Substitutions in a nanobody against a Heliorestis transcriptional regulator

Target, a helix-turn-helix transcriptional regulator from Heliorestis: MVNIASRVRDIRINKGIKQADIAEKMGLRHATYNRLETGARRLRAEHIPLIAEALGVTMAQLFGENTVESEETNKS

Starting nanobody binder, numbered sequentially along the chain: DVQLQESGGGSVQAGGSLTLSCTASGLFFRITDVGWYRQAPGKERELIATIKVLGSTKYKDSVQGRFIITRDNTGDNTKSTVTLQMNRLKPEDTAVYYCNTRNVFDGEETWGQGTRVTVSS

Predicted starting complex, target first:
């Protein structure tokens, strides 16, 4: 299963966004946001598109673009 | 501590219409379920309309078909508006109306200051 919390952290860091800044944008306390990033607080699947929007990325960017490659390699 | 700004209240005769507005940061509204509550004198605050993050709406039976909740996420992401269009108003709709947001990530609620609606017969 894709580790969404780890992806969110990597994207935030790559974009140069501080945890405190994105927490403020989302109306969350810094500690609450940190627990979303570490996996200590569960990120519900229906809310994943919302955190992608907060980071300024698409769902494809959040999950990575390997589905087409996986399908091609699985065909004989 | 996000601040919600409510507007649009006032006095109107029965059968009239009013539009209430609730404004906040556009990103904040994109990640919250938003509700309109009302509290009539001597009564408990009651939920009358909701619009969820994913767009679904629900209404209390007493306002179904007369009230319409909408969320406007167009424009830049610095400001967004949720409105409550109130049609065919009745004297029993007289109350203080509150905008409420519930952040879907932690369940924390934020309330507006309230706006008074008075419907005279």
């Amino acid at each position: 299963m894709v580790n969404i919390a780890s992806r969110v952290r990597d994207i935030r860091i790559n974009k140069g966004i501080k945890q405190a800044d994105i927490a403020e944008k989302m109306g969350l306390r810094h500690a609450t946001y940190n627990r979303l990033e570490t996996g200590a607080r569960r990120l519900r699947a229906e809310h994943i598109p919302l955190i992608a929007e907060a980071l300024g990325v698409t769902m494809a960017q959040l999950f990575g673009e390997n589905t087409v490659e996986s399908e091609e390699t699985n065909k004989s | 501590d996000v601040q919600l700004q409510e507007s649009g209240g006032g006095s109107v005769q029965a059968g009239g219409s009013l539009t209430l507005s609730c404004t906040a940061s556009g990103l904040f509204f994109r990640i919250t379920d938003v509700g309109w509550y009302r509290q009539a004198p001597g009564k408990e605050r009651e939920l009358i309309a909701t619009i969820k993050v994913l767009g679904s709406t629900k209404y209390k039976d007493s306002v179904q078909g007369r009230f319409i909740i909408t969320r406007d996420n167009t424009g830049d992401n610095t400001k967004s508006t949720v409105t409550l269009q109130m049609n065919r108003l009745k004297p029993e709709d007289t109350a203080v109306y509150y905008c409420n947001t519930r952040n879907v990530f932690d369940g924390e609620e934020t309330w507006g200051q309230g706006t008074r609606v008075t419907v005279s017969s």

All structures and outcomes here are computed rather than measured, so real binding may differ.

1. Problem: The binder's F105, in CDR3, packs against target M26, L28, L36, L43, H47, L50 and I51. Does F105H weaken the interaction? Solution: Yes, predicted binding is far weaker, and the starting design remains the template. The variant has no reliable pose. Histidine is smaller and more polar than phenylalanine, and probably suits this largely hydrophobic pocket poorly.

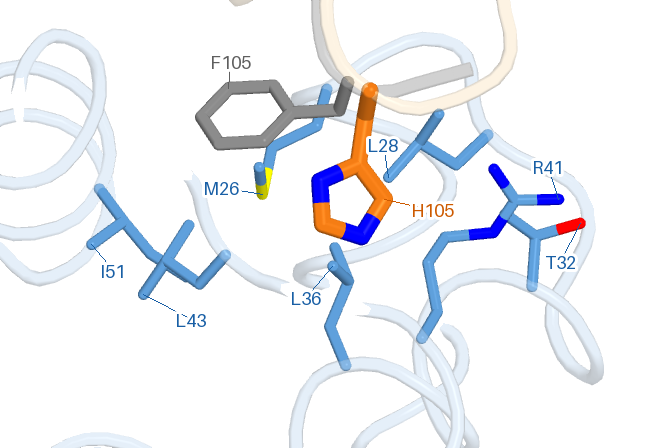
F105H overlaid on the template's pose near target M26, L28, L36 and L43, with the old side chain gray, the new one orange and target residues blue. In every panel, a dashed line is a polar contact in that particular model; the text counts only contacts that most of the models share.

2. Problem: N103, in the binder's CDR3, hydrogen-bonds to the backbone of target M26. Would N103R help or hurt? Solution: It hurts badly in the prediction, so the template stays. No convincing complex forms. Arginine can donate hydrogen bonds too, but is probably too long for the spacing that asparagine fits.

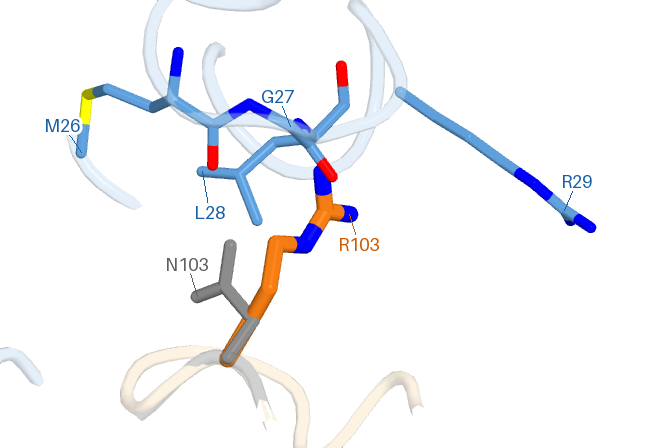
N103R overlaid on the template's pose beside target M26, G27, L28 and R29.

3. Problem: The binder's L54, in CDR2, only grazes target E46. What happens to binding if we go with L54V? Solution: Predicted binding is roughly unchanged, and the substitution is not kept. Valine makes no lasting contact, which suggests the leucine's marginal one contributes little.

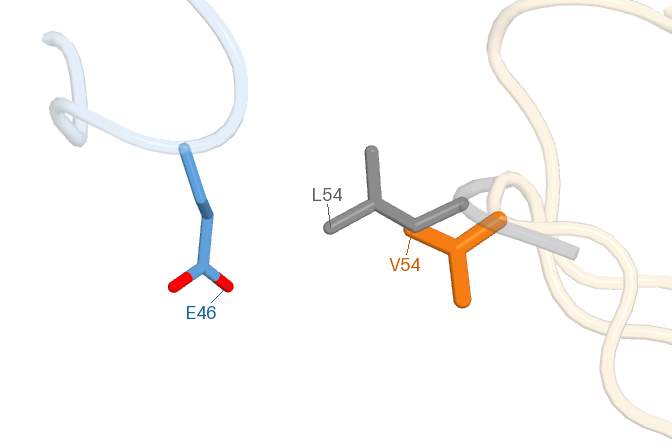
L54V with target E46.

4. Problem: In the binder's CDR1, R30 forms a salt bridge with target E53, and I31 packs against target M26 and L50. Do R30K and I31M together weaken the interaction? Solution: No, the predicted interaction tightens, and this becomes the template. K30 keeps the salt bridge and M31 keeps both packing partners. Flexible methionine may fit that hydrophobic surface better than branched isoleucine, though this design alone cannot separate the substitutions.

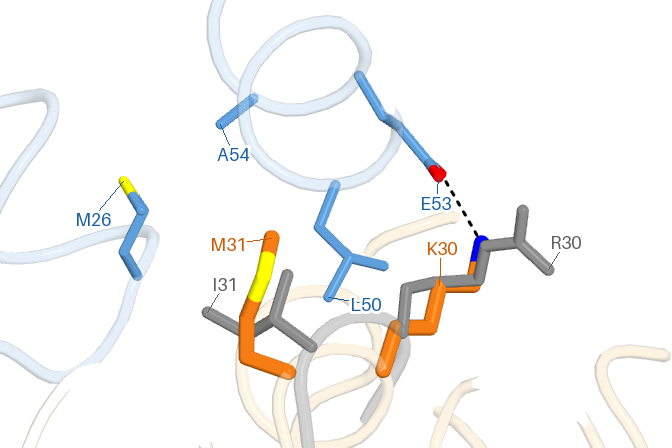
R30K and I31M with target M26, L50, E53 and A54.

5. Problem: The binder's F28 rests on target G27, and its D106 on target L28. Its F105 fills the pocket and, in this template, makes a backbone hydrogen bond to target R41. Would F28Y, F105R and D106M help or hurt? Solution: They hurt predicted binding greatly and are dropped. The pose becomes uncertain. Burying arginine's charge in the pocket is a likely cause, but the other two may contribute.

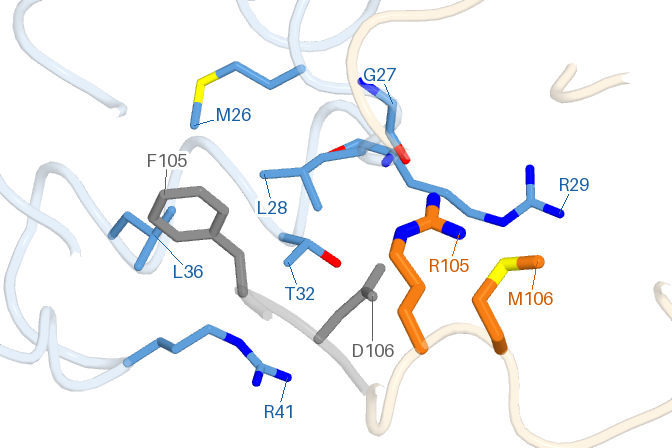
F105R and D106M overlaid on the template's pose near target M26, L28, L36 and R41.

6. Problem: The binder's L27 packs against target K25, E53 and A54, its K30 pairs with target E53, and its V104 lies against target H47. What happens with L27E, K30Y and V104S? Solution: Predicted binding gets much weaker, so the template stands. No dependable pose emerges. The set removes two hydrophobic side chains and the salt bridge, and puts a negative charge near target E53; any of these could be responsible.

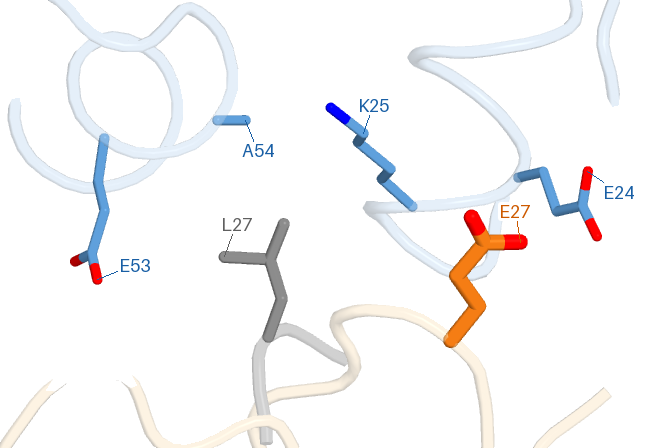
L27E overlaid on the template's pose among target E24, K25, E53 and A54.

7. Problem: Binder L27 sits against target K25, E53 and A54, while binder N103 bonds to the backbone of target M26. Do L27F and N103Y weaken the interaction? Solution: Yes, the modelled interaction is far weaker, and neither is kept. The binder cannot be placed with confidence. Either ring might crowd its site, and design 2 already suggests that position 103 has little room for a large residue.

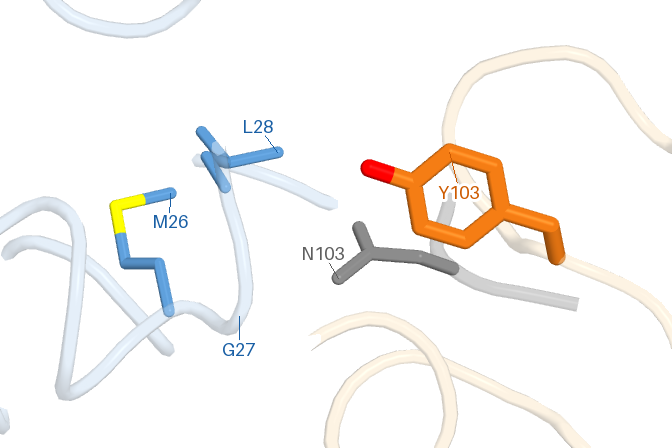
N103Y beside target M26, G27 and L28.

8. Problem: The binder's K30, N103 and V104 contact target E53, M26 and H47, respectively. Would K30R, N103R and V104P help or hurt? Solution: They hurt the predicted interaction severely, and the template is retained. There is no trustworthy pose. N103R was damaging alone and may be enough to explain this, although proline could also distort CDR3.

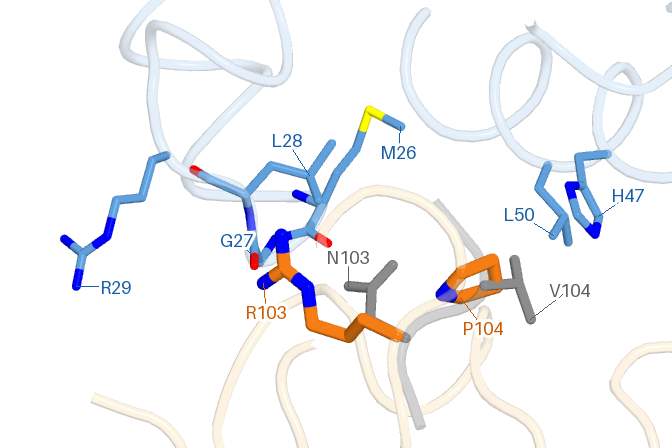
N103R and V104P overlaid on the template's pose near target M26, L28, H47 and L50.

9. Problem: Binder K30 forms the salt bridge to target E53. What happens if we go with K30R alone? Solution: Nothing much in the prediction, so lysine stays. Arginine keeps the bridge, while binder L27 loses its packing on target E53. Either positive residue seems to serve here. Since this design differs from the start only by I31M, methionine probably accounts for the gain in design 4.

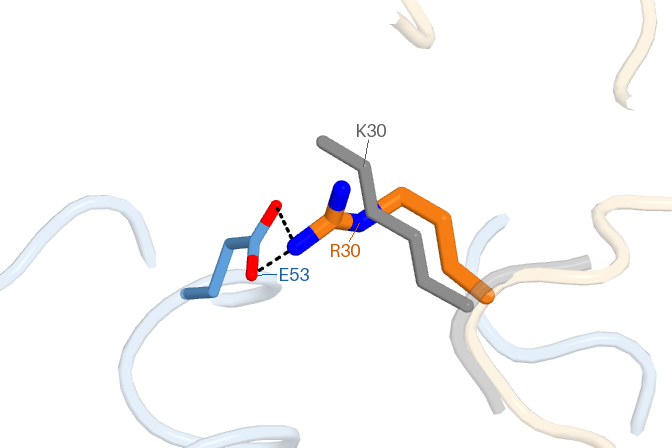
K30R with target E53.

10. Problem: F29, in the binder's CDR1, has no persistent contact with the target. Does F29L weaken the interaction? Solution: No, predicted binding strengthens, and F29L joins the template. Leucine makes no steady contact either, so the contacts do not explain the gain. A smaller side chain might let CDR1 settle differently.

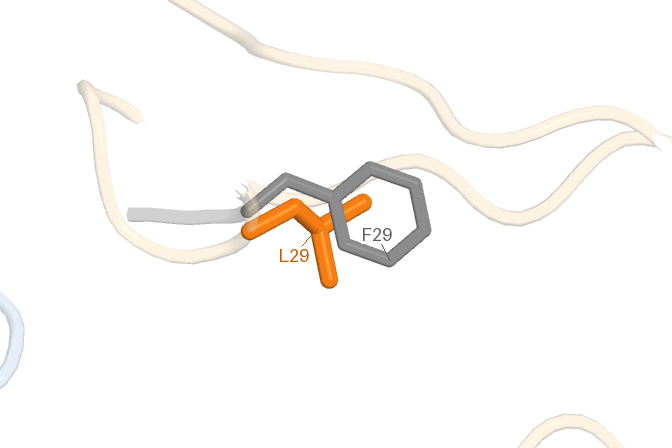
F29L, with no target residue close enough to be drawn.

11. Problem: With L29 now beside it, binder K30 still pairs with target E53. Would K30R help or hurt in this template? Solution: It helps predicted binding and is carried forward. R30 keeps the salt bridge and also packs against target L50 and E53, plausibly because its broad guanidinium group offers more surface. The same substitution was neutral in design 9, so its value appears to depend on the neighboring residue.

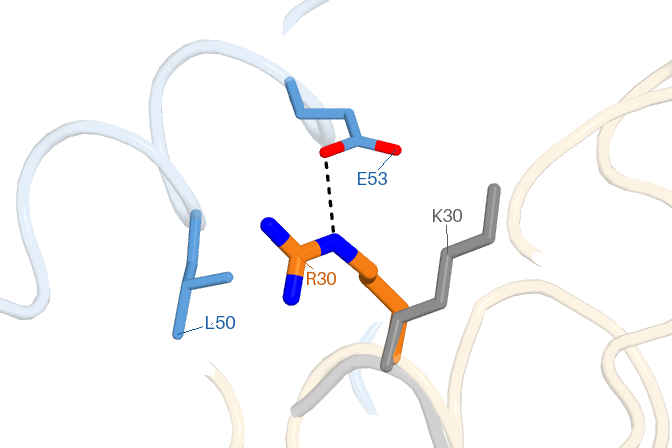
K30R with target L50 and E53.

12. Problem: Binder F105 is surrounded by target M26, L28, L36, L43, H47 and L50, with a backbone hydrogen bond to target R41. What happens with F105K? Solution: Predicted binding falls sharply, and phenylalanine stays. The variant finds no settled pose. Lysine's slender chain probably cannot fill the space of a ring, and its charge is costly to bury.

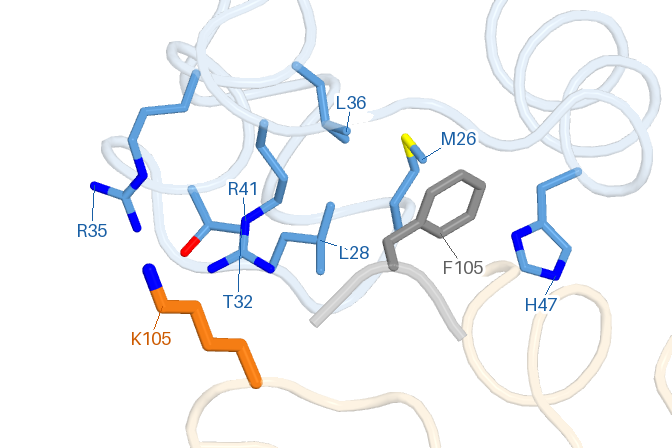
F105K overlaid on the template's pose near target M26, L28, L36, R41 and H47.

13. Problem: The binder's F28 lies on target G27, and its V104 on target H47. Do F28Y and V104P weaken the interaction? Solution: Yes, by a wide margin in the prediction, so both are discarded. The modelled pose is unreliable. Proline may bend the backbone next to binder F105, or tyrosine's hydroxyl may be poorly accommodated. Neither is tested alone, so the cause remains open.

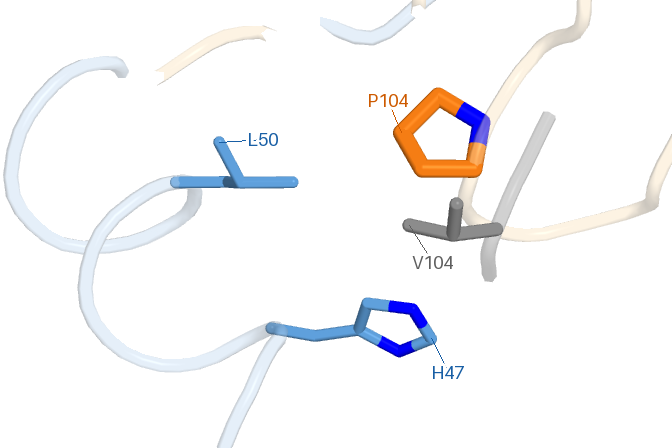
V104P near target H47 and L50.

14. Problem: Binder V104 packs against target H47. Would V104D alone help or hurt? Solution: It hurts computed binding heavily, and valine is retained. No clear binding arrangement results. Although aspartate can pair with histidine, this spot beside the hydrophobic pocket seems to need nonpolar packing, and a carboxylate would pay a high price for shedding its water.

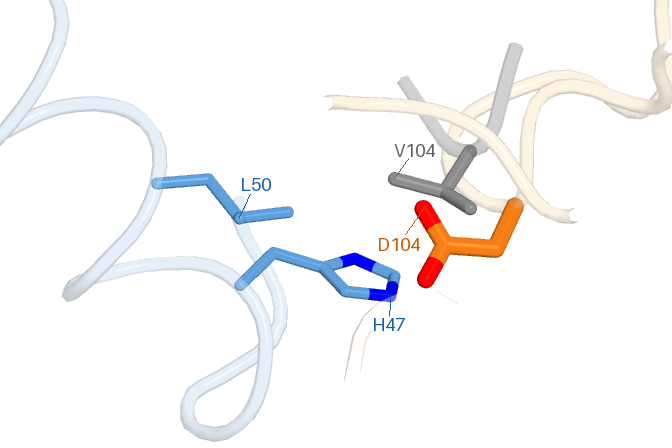
V104D overlaid on the template's pose near target H47 and L50.

15. Problem: Binder R30 packs on target L50 and forms the bridge to target E53, while binder F105 occupies the pocket. What happens if we go with R30V and F105Q? Solution: Binding is predicted to be far weaker, leaving the template unchanged. The complex has no well-defined pose. Valine cannot form the bridge, and glutamine puts another polar group in the pocket; their separate costs are unknown.

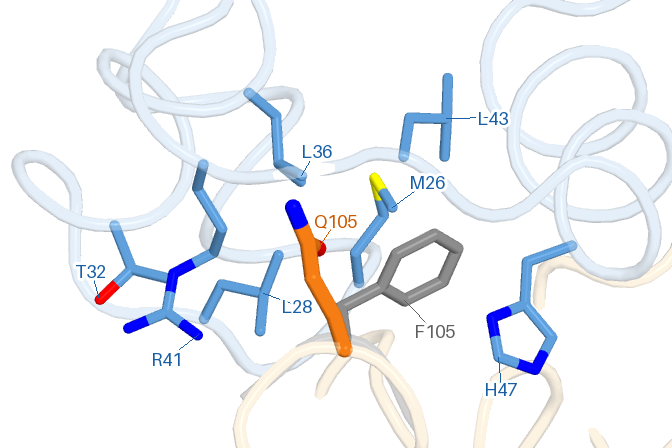
F105Q overlaid on the template's pose near target M26, L28, L36, L43 and H47.

16. Problem: T32, in the binder's CDR1, makes no regular contact with the target. Does T32S weaken the interaction? Solution: No, the modelled interaction tightens, and S32 enters the template. Serine also has no steady partner on the target, so the contacts offer no explanation. Losing a methyl group may ease the loop's shape.

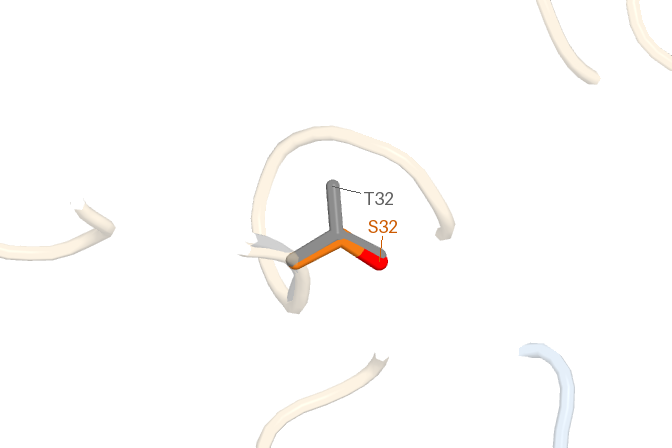
T32S, with no target residue near enough to be drawn.

17. Problem: Binder G26 barely reaches target K25, and binder L54 just brushes target E46. Binder L27 packs on target K25 and A54 and shares a backbone-to-backbone hydrogen bond with that lysine. Would G26L, L27M and L54N help or hurt? Solution: They help in the prediction, and all three are kept. L26 packs against target E24 and K25, M27 retains leucine's contacts and adds target E53, and N54 has no stable contact. The wider CDR1 packing is a plausible reason, but no substitution is isolated.

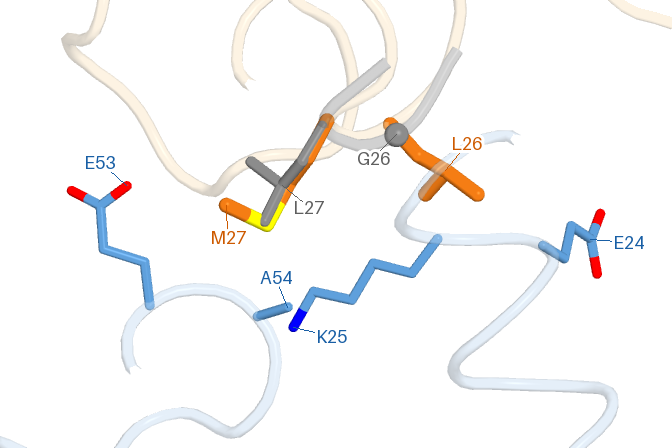
G26L and L27M with target E24, K25, E53 and A54.

Design 17 is the best overall, with far better predicted binding than the start. It carries G26L, L27M, F29L, I31M, T32S and L54N, and position 30 is back to arginine.

Final sequence: DVQLQESGGGSVQAGGSLTLSCTASLMFLRMSDVGWYRQAPGKERELIATIKVNGSTKYKDSVQGRFIITRDNTGDNTKSTVTLQMNRLKPEDTAVYYCNTRNVFDGEETWGQGTRVTVSS

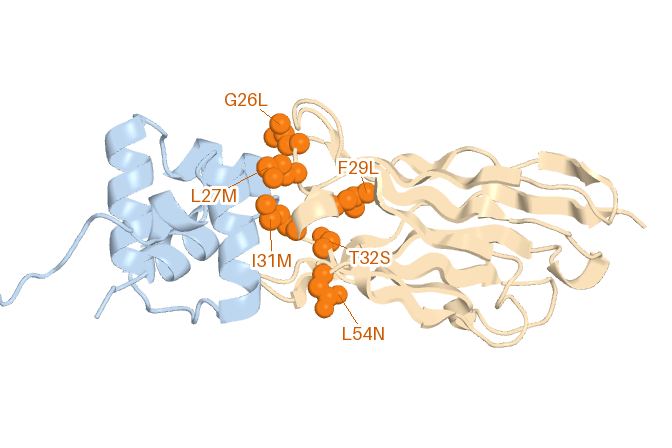
The whole final complex, with the target pale blue, the binder pale orange and side chains that differ from the start as orange spheres.

For this target, the predictions favor a hydrophobic anchor in CDR3: phenylalanine at binder position 105, in the pocket lined by target M26, L28, L36, L43, H47 and L50. Beside it they favor a small nonpolar valine at 104 against target H47, and a compact asparagine at 103 to hydrogen-bond with the backbone of target M26.

In CDR1, they favor a positive residue at binder position 30 for target E53, preferably arginine once L29 is present, and methionine at 31 against target M26 and L50. Binder L26 and M27 extend the packing over target E24, K25, E53 and A54, though they are supported only as a set with N54. The slightly smaller binder residues L29 and S32 are favored despite making no steady contact. Binder F28, V53 and D106 complete the interface against target G27, L50 and L28, respectively, but none is varied alone.

The predictions argue most clearly against polar or charged residues at binder position 105, a long side chain such as arginine at 103, and a negative charge at 104. Proline at 104, tyrosine at 28 or 103, and loss of the positive charge at 30 also warrant caution, although they appear only in combinations.